# Sidechain choices in a nanobody against a UPF0102 protein

The target is UPF0102 protein SAMN02799630_01526, from Bacillales.

Target sequence: MNGRLAGRKQRGALGEAEAADYLRRQGLSIVHRNWRCRTGEIDLVAEEGGVLVFVEVRTRNLNEAFGTPQESVHARKQRKILETAQVYIHMNGRHASQIRFDVISIRIAPDGKLAQLDHIRNALG

Starting nanobody, numbered sequentially: QLQLVESGGGLVQAGGSMRLSCAASRNSGILSMGWHRQAPGKQRELVAKIFSSLTYSADSVKGRFTISRDNTKNTVYLQMNSLKVEDTAVYYCAAQLLTGVDLYWGQGTQVTVSS

Backbone model:
């Protein structure tokens, strides 16, 4: 079977699965995946020691360039992320929790295997 | 550095009202602000919190306490109505910055509700 290149949706799903597995190995629990509302979506919602963690997962081919997490998050995108997190907190009764925003960047090799993973904590700050 | 300065506490009779203020030394980078209280012999508990436009009040004070924000003054208020003796506590302002998960705390202000 040919595993040289995966499609964009397949790479996204593989990237999210790899990010979730990584987070579990780091001691976080996964609360929701691909959570959506009218204002946007959240790739992963996790919890670490009572802290609610909103995670953006970026997936690229091995040879594609990434921007830095700070370079790719501008004011408009930041406002949308915060608005969507606000809805999540309200709908799930998580008002008392401290929260955090992380980015996980993943590179996928042509055979579909994980080549690189970078976890940026507090990426919006 | 973020500094939080509370004001407005004091002595009040049951059924009365009081407003607490918390001024932040800056507005940028603040994710949320809120109020906690600690009664004698009790653990500190969240009373009210504001995150962006979302407000929250604990069940024990819901309908009596309202949190609000004045962004022009970097100040958060706790309006306390229909005060009860069990509301007696030290009230602490707290804030979380975008850069971390730890809370910054004010020095606290005493609220004493007499019967």
């Amino acid at each position: 079977m040919n595993g040289r290149l995966a499609g964009r949706k397949q790479r996204g799903a593989l990237g999210e699965a790899e990010a979730a597995d990584y987070l579990r190995r780091q001691g976080l629990s996964i609360v929701h995946r691909n959570w959506r509302c009218r204002t946007g979506e959240i790739d992963l919602v996790a919890e670490e020691g009572g802290v609610l963690v909103f995670v953006e997962v970026r997936t690229r081919n091995l040879n594609e360039a990434f921007g830095t997490p700070q370079e790719s998050v501008h004011a408009r995108k930041q406002r949308k992320i915060l608005e969507t997190a606000q809805v999540y907190i309200h709908m799930n009764g998580r008002h008392a929790s401290q929260i955090r925003f992380d980015v996980i960047s993943i590179r996928i090799a042509p055979d579909g295997k994980l080549a690189q993973l970078d976890h940026i904590r507090n990426a919006l700050g | 550095q973020l500094q939080l300065v509370e004001s407005g506490g004091g002595l009040v009779q049951a059924g009365g009202s009081m407003r607490l203020s918390c001024a932040a030394s800056r507005n940028s980078g603040i994710l949320s602000m809120g109020w906690h209280r600690q009664a004698p012999g009790k653990q500190r508990e969240l009373v009210a919190k504001i995150f962006s436009s979302l407000t929250y009040s604990a069940d024990s004070v819901k309908g009596r306490f309202t949190i609000s924000r004045d962004n022009t003054k970097n100040t958060v208020y706790l309006q306390m109505n229909s005060l009860k003796v069990e509301d007696t506590a030290v009230y602490y302002c707290a804030a979380q910055l975008l850069t971390g998960v730890d809370l910054y705390w004010g020095q606290g202000t005493q609220v004493t509700v007499s019967s």

All structures and binding outcomes here are computed predictions, not measurements.

## Step 1: L31F/Y56E

Q: The binder's Leu31, in CDR1, rests on target Ile99, and its Tyr56, in CDR2, lies against target His95. Would L31F/Y56E be expected to raise or lower binding relative to the starting baseline?

A: Lower it sharply, most likely. No reliable binding pose emerges. Phenylalanine may crowd its site, or glutamate may be a poor substitute for an aromatic ring, but this step cannot separate the two.

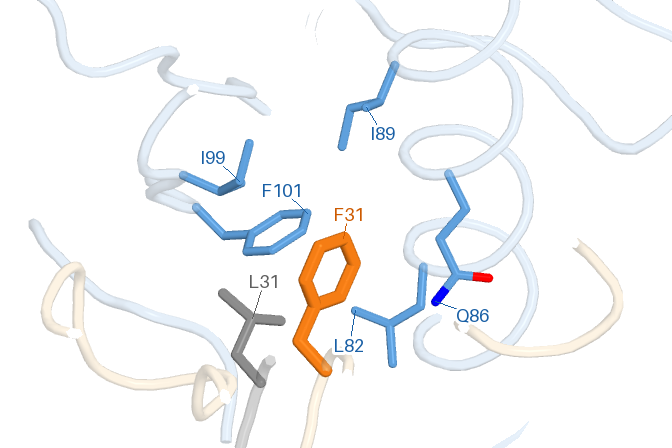
L31F, with the old side chain gray, the new one orange, and target Leu82, Gln86, Ile89, Ile99 and Phe101 blue. The close-ups each come from a single predicted structure, whose polar contacts are dashed; a bond that most other predictions lack is treated as absent in the text.

## Step 2: L31Y/L54V/G100R/D102E

Q: Binder Leu31 touches target Ile99. Binder Leu54 sits against target Gln86, Ile89, His90 and His95, its backbone hydrogen-bonded to that glutamine. In CDR3, Gly100 and Asp102 graze target Asn122 and Gln98, respectively. Would you keep L31Y/L54V/G100R/D102E or drop it?

A: Drop it; predicted binding suffers. Tyr31 adds contact with target Leu82, and Arg100 and Glu102 stay peripheral. Val54 only brushes target Gln86, and binder Ser53 loses its hydrogen bonds there too. Valine may be too short, though the other replacements could contribute.

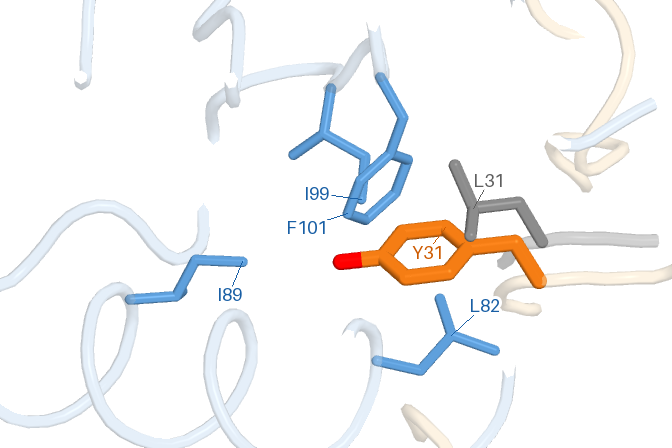
L31Y beside target Leu82, Ile89, Ile99 and Phe101.

## Step 3: F51K/L103S

Q: Binder Phe51 nestles among target Gln86, Ile89 and Ile99, while binder Leu103 meets target Gln98. Is F51K/L103S predicted to retain less affinity than the baseline?

A: Yes, far less, and the modelled binder finds no dependable position. Placing a charge against the target's isoleucines is a plausible cause, as is shortening Leu103.

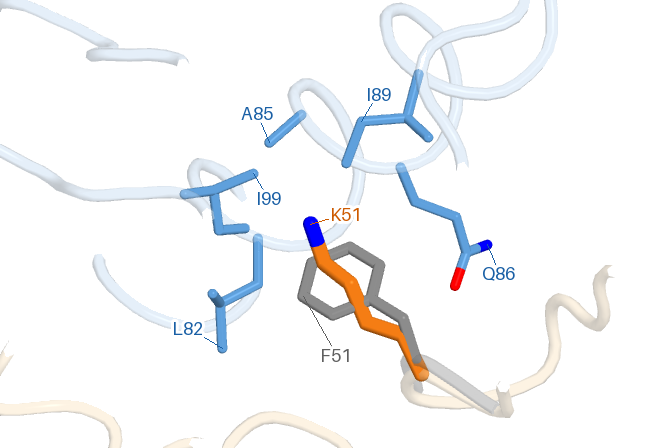
F51K laid onto the baseline pose, with target Leu82, Ala85, Gln86, Ile89 and Ile99.

## Step 4: Q96L

Q: Gln96, in CDR3, leans on target Gln98 and hydrogen-bonds to the backbone of target Ile99. Can Q96L be regarded as beneficial for engaging the target?

A: No, it is predicted to be highly detrimental, leaving no credible pose. Leucine is similar in size but lacks the amide, which suggests that the hydrogen bond to this target strand matters.

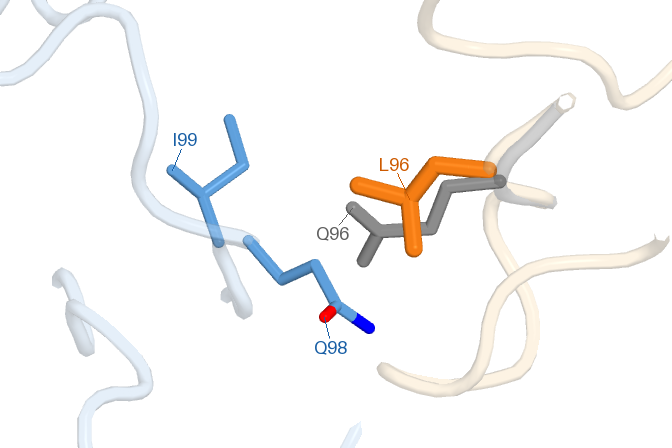
Q96L laid onto the baseline pose, with target Gln98 and Ile99.

## Step 5: Y56N/T99Q

Q: Binder Tyr56 contacts target His95, and Thr99 in CDR3 contacts the target's last residue, Gly125. Is Y56N/T99Q likely to make the binder stickier?

A: No, it is predicted to be much less sticky. The complex is too uncertain to read contacts from. Losing the ring at 56, lengthening the side chain at 99, or both may be responsible.

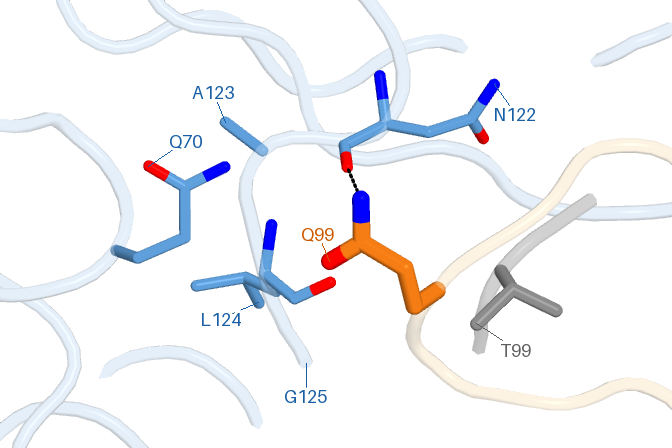
T99Q with target Gln70, Asn122, Ala123, Leu124 and Gly125.

## Step 6: G100Q

Q: Binder Gly100 only skims target Asn122. Would one anticipate G100Q to bind less well than the baseline?

A: No; better binding is predicted, and G100Q becomes the baseline. Gln100 still only skims Asn122, while packing against target Gln98 passes from binder Gln96 to Val101. These contacts do not clearly explain the gain; replacing a flexible glycine may steady CDR3.

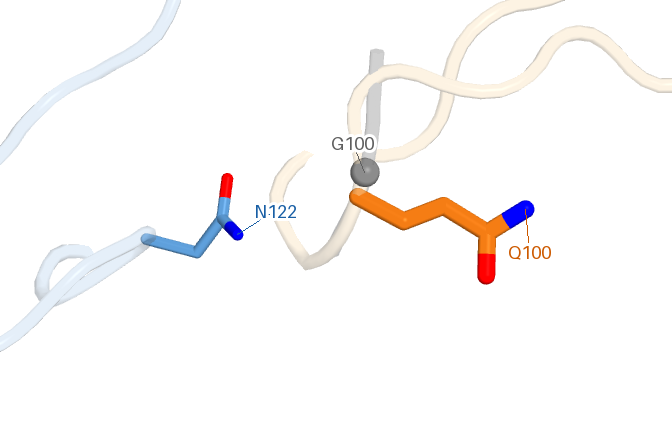
G100Q near target Asn122.

## Step 7: L31V/S53Q/L54S/L98T

Q: Binder Leu31 meets target Ile99, and binder Ser53 hydrogen-bonds to target Gln86 through both backbone and side chain. Binder Leu54 covers target Gln86, Ile89, His90 and His95, while binder Leu98 has only glancing contacts, including target Leu124. Would L31V/S53Q/L54S/L98T be expected to raise or lower binding?

A: Lower it greatly, most likely. Val31 hardly reaches the target, Gln53 keeps only the backbone bond, and Ser54 engages only target Gln86. Thr98 gains packing and a hydrogen bond to the backbone of target Leu124, apparently too little to offset the lost hydrophobic contact.

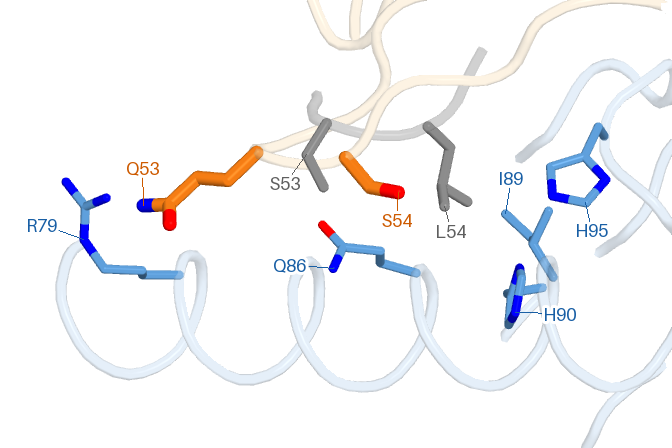
L54S and S53Q with target Arg79, Gln86, Ile89, His90 and His95.

## Step 8: T99S/D102T

Q: Binder Thr99 rests against target Gly125, and binder Asp102 has no lasting partner on the target. Would you keep T99S/D102T or drop it?

A: Keep it; predicted binding improves, so both replacements join G100Q in the baseline. Ser99 still meets Gly125, Thr102 remains unengaged, and binder Val101 stops packing against target Gln98. The contacts offer no explanation, and either the smaller side chain or the removed charge could help.

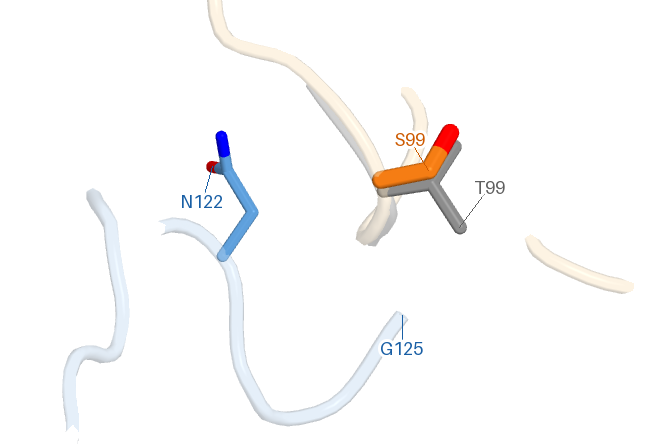
T99S beside target Asn122 and Gly125.

## Step 9: S99P/Q100G

Q: Binder Ser99 touches target Gly125, and binder Gln100 grazes target Asn122. Is S99P/Q100G predicted to retain less affinity than the baseline?

A: Yes, much less. Pro99 leaves Gly125 and only brushes target Asn122 and Leu124, Gly100 makes faint contact, and binder Tyr56 loses target Ala96. A rigid proline next to a flexible glycine may reshape the loop.

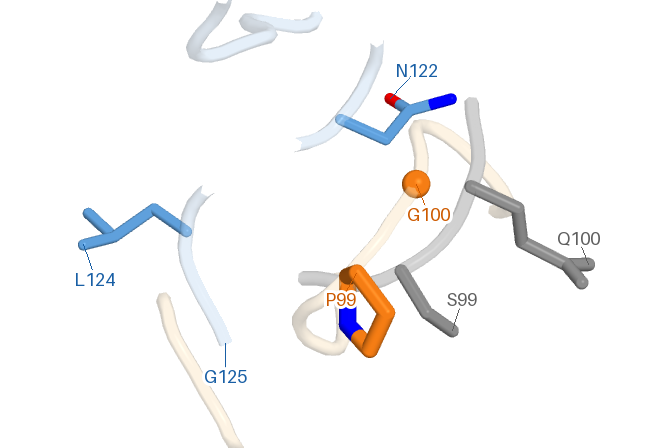
S99P and Q100G with target Asn122, Leu124 and Gly125.

## Step 10: L54I/T55I/Y56H/S99N

Q: In this baseline, binder Leu54 contacts target Gln86 and Ile89. Binder Thr55 skims target His95, binder Tyr56 covers target His95 and Ala96, and binder Ser99 meets target Gly125. Can L54I/T55I/Y56H/S99N be regarded as beneficial?

A: No, it is computed to be detrimental. Ile54 adds target His90 and His95, while Ile55 and His56 keep their predecessors' contacts. However, Asn99 loses Gly125, and target Ala96 trades binder Leu46 for Lys49. Position 99 may prefer a small residue, though no replacement is tested alone here.

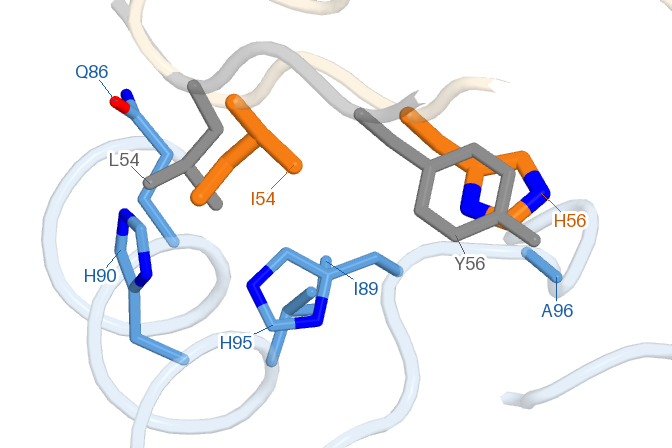
L54I and Y56H with target Gln86, Ile89, His90, His95 and Ala96.

## Step 11: S53T

Q: Binder Ser53 hydrogen-bonds to Gln86 on a target helix through its backbone and hydroxyl. Is S53T likely to make the binder stickier?

A: No, predicted binding is about the same, and the baseline stays. Thr53 makes the same bonds, presumably because it keeps the hydroxyl and has room for its extra methyl group.

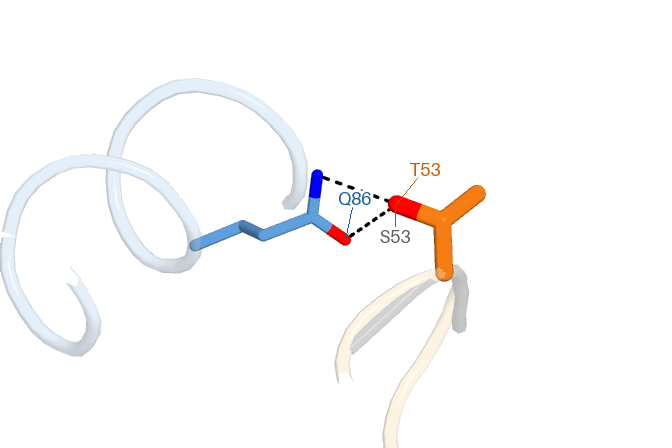
S53T beside target Gln86.

## Step 12: Q100G

Q: Binder Gln100 has only slight contact with target Asn122. Would one anticipate Q100G alone to bind less well than the baseline?

A: Yes, weaker binding is predicted. Gly100 makes the same slight contact, so loop behavior is a likelier explanation than direct packing. The loss is smaller than in step 9, suggesting that Pro99 does additional harm there.

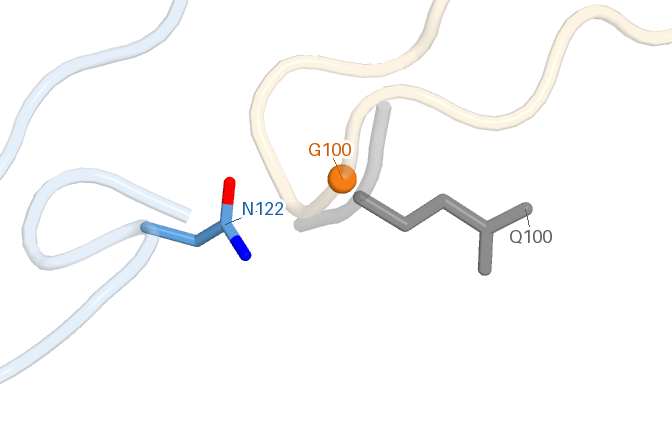
Q100G near target Asn122.

## Step 13: F51N/T55N/Q96L/V101L

Q: Binder Phe51 contacts target Leu82, Gln86, Ile89 and Ile99, and binder Thr55 grazes target His95. Binder Gln96 bonds to the backbone of target Ile99. Binder Val101 lies against target Val51 and Arg100, its backbone bonded to target Gln98. Would F51N/T55N/Q96L/V101L be expected to raise or lower binding?

A: Lower it severely, most likely; no trustworthy pose remains. Q96L alone has this effect in step 4, so little can be learned about the others, although losing the Phe51 ring plausibly hurts too.

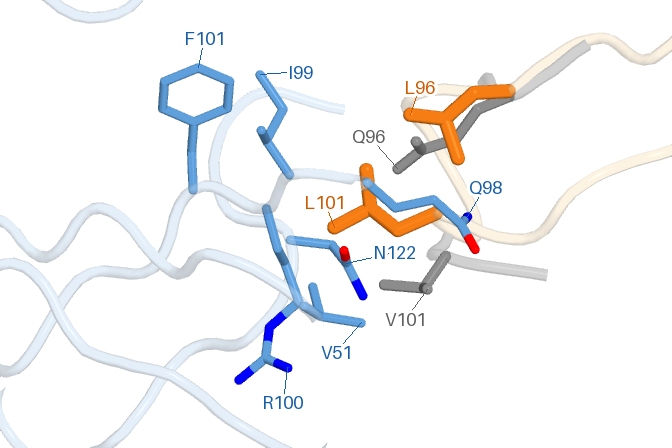
V101L and Q96L laid onto the baseline pose, with target Val51, Gln98, Ile99, Arg100, Phe101 and Asn122.

## Step 14: S52I

Q: Binder Ser52 touches and hydrogen-bonds to target Gln86. Would you keep S52I or drop it?

A: Either way; predicted binding hardly shifts, and the baseline stands. Ile52 keeps the packing but loses the bond, while the backbone of binder Leu54 gains one to the same glutamine. The serine hydroxyl appears dispensable.

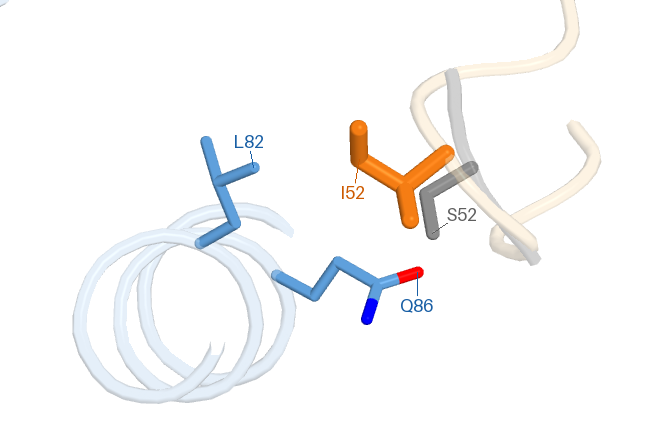
S52I with target Leu82 and Gln86.

## Step 15: S52V/S53T/T55I/V101P

Q: Binder Ser52 and Ser53 bond to target Gln86, and binder Thr55 skims target His95. Binder Val101 contacts target Val51 and Arg100, with a backbone bond to target Gln98. Is S52V/S53T/T55I/V101P predicted to retain less affinity than the baseline?

A: No, it is predicted to hold more, and it becomes the baseline. Val52 gives up its bond but packs against target Leu82 and Gln86. Thr53 and Pro101 preserve the earlier contacts, and Ile55 has no steady partner. Elsewhere, binder Gln96 and Leu98 gain packing against target Gln98 and Gly125, respectively. Valine may extend the hydrophobic patch and proline may stiffen CDR3, but the credit cannot be assigned.

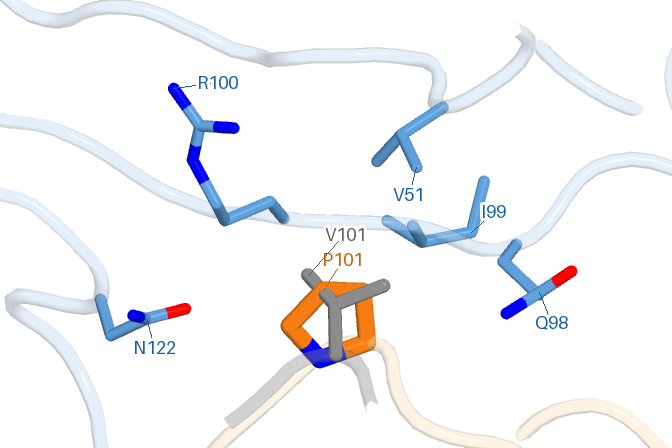
V101P with target Val51, Gln98, Ile99, Arg100 and Asn122.

## Step 16: Y56E

Q: Binder Tyr56 lies against target His95. Can Y56E be regarded as beneficial for engaging the target?

A: No, it is predicted to be strongly detrimental. Glu56 still touches His95, but binder Leu46 loses target Ala96, binder Lys49 loses its bond to target Ser97, and binder Pro101 loses target Arg100. The ring may help seat this target loop, or the new charge may distract Lys49. This replacement could also account for the loss in step 1.

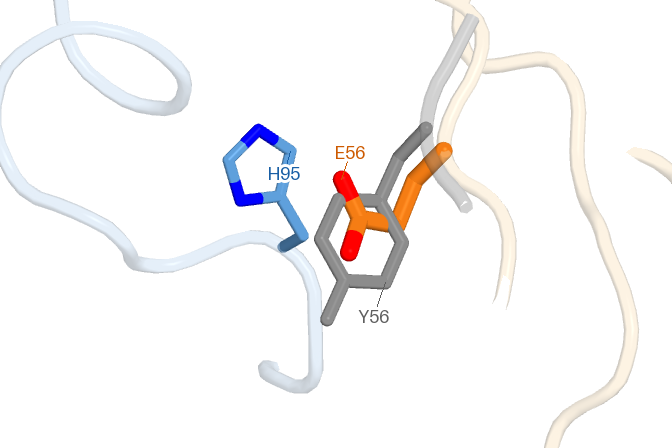
Y56E beside target His95.

## What this target wants

The best design comes from step 15. It carries S52V/S53T/T55I/T99S/G100Q/V101P/D102T, has a confidently modelled interface, and is predicted to bind far better than the start.

Final sequence: QLQLVESGGGLVQAGGSMRLSCAASRNSGILSMGWHRQAPGKQRELVAKIFVTLIYSADSVKGRFTISRDNTKNTVYLQMNSLKVEDTAVYYCAAQLLSQPTLYWGQGTQVTVSS

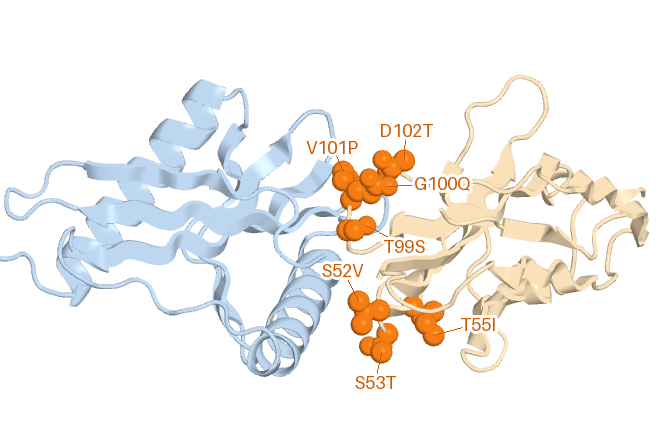
The final complex, with the target pale blue, the binder pale orange and the side chains that differ from the start as orange spheres.

Against the target helix spanning Leu82 to His90, and nearby Ile99, the predictions favor substantial hydrophobic side chains: binder Leu31, Phe51 and Leu54, with valine accommodated at 52. Either serine or threonine at 53 can hydrogen-bond to target Gln86. At the target's His95 to Ser97 loop, they favor keeping binder Tyr56, alongside packing from Leu46 and hydrogen bonds from Lys49 to the target backbone.

In CDR3, they favor Gln96 for its bond to the target strand, a small residue at 99, and glutamine over glycine at 100. Binder Leu98, Pro101 and Leu103 supply the surrounding packing.

The clearest things to avoid are leucine at 96, glutamate at 56 and glycine at 100, each tested alone. Polar residues at 51, shorter ones at 54, and proline or larger residues at 99 also look unfavorable, although that evidence comes only from combined replacements.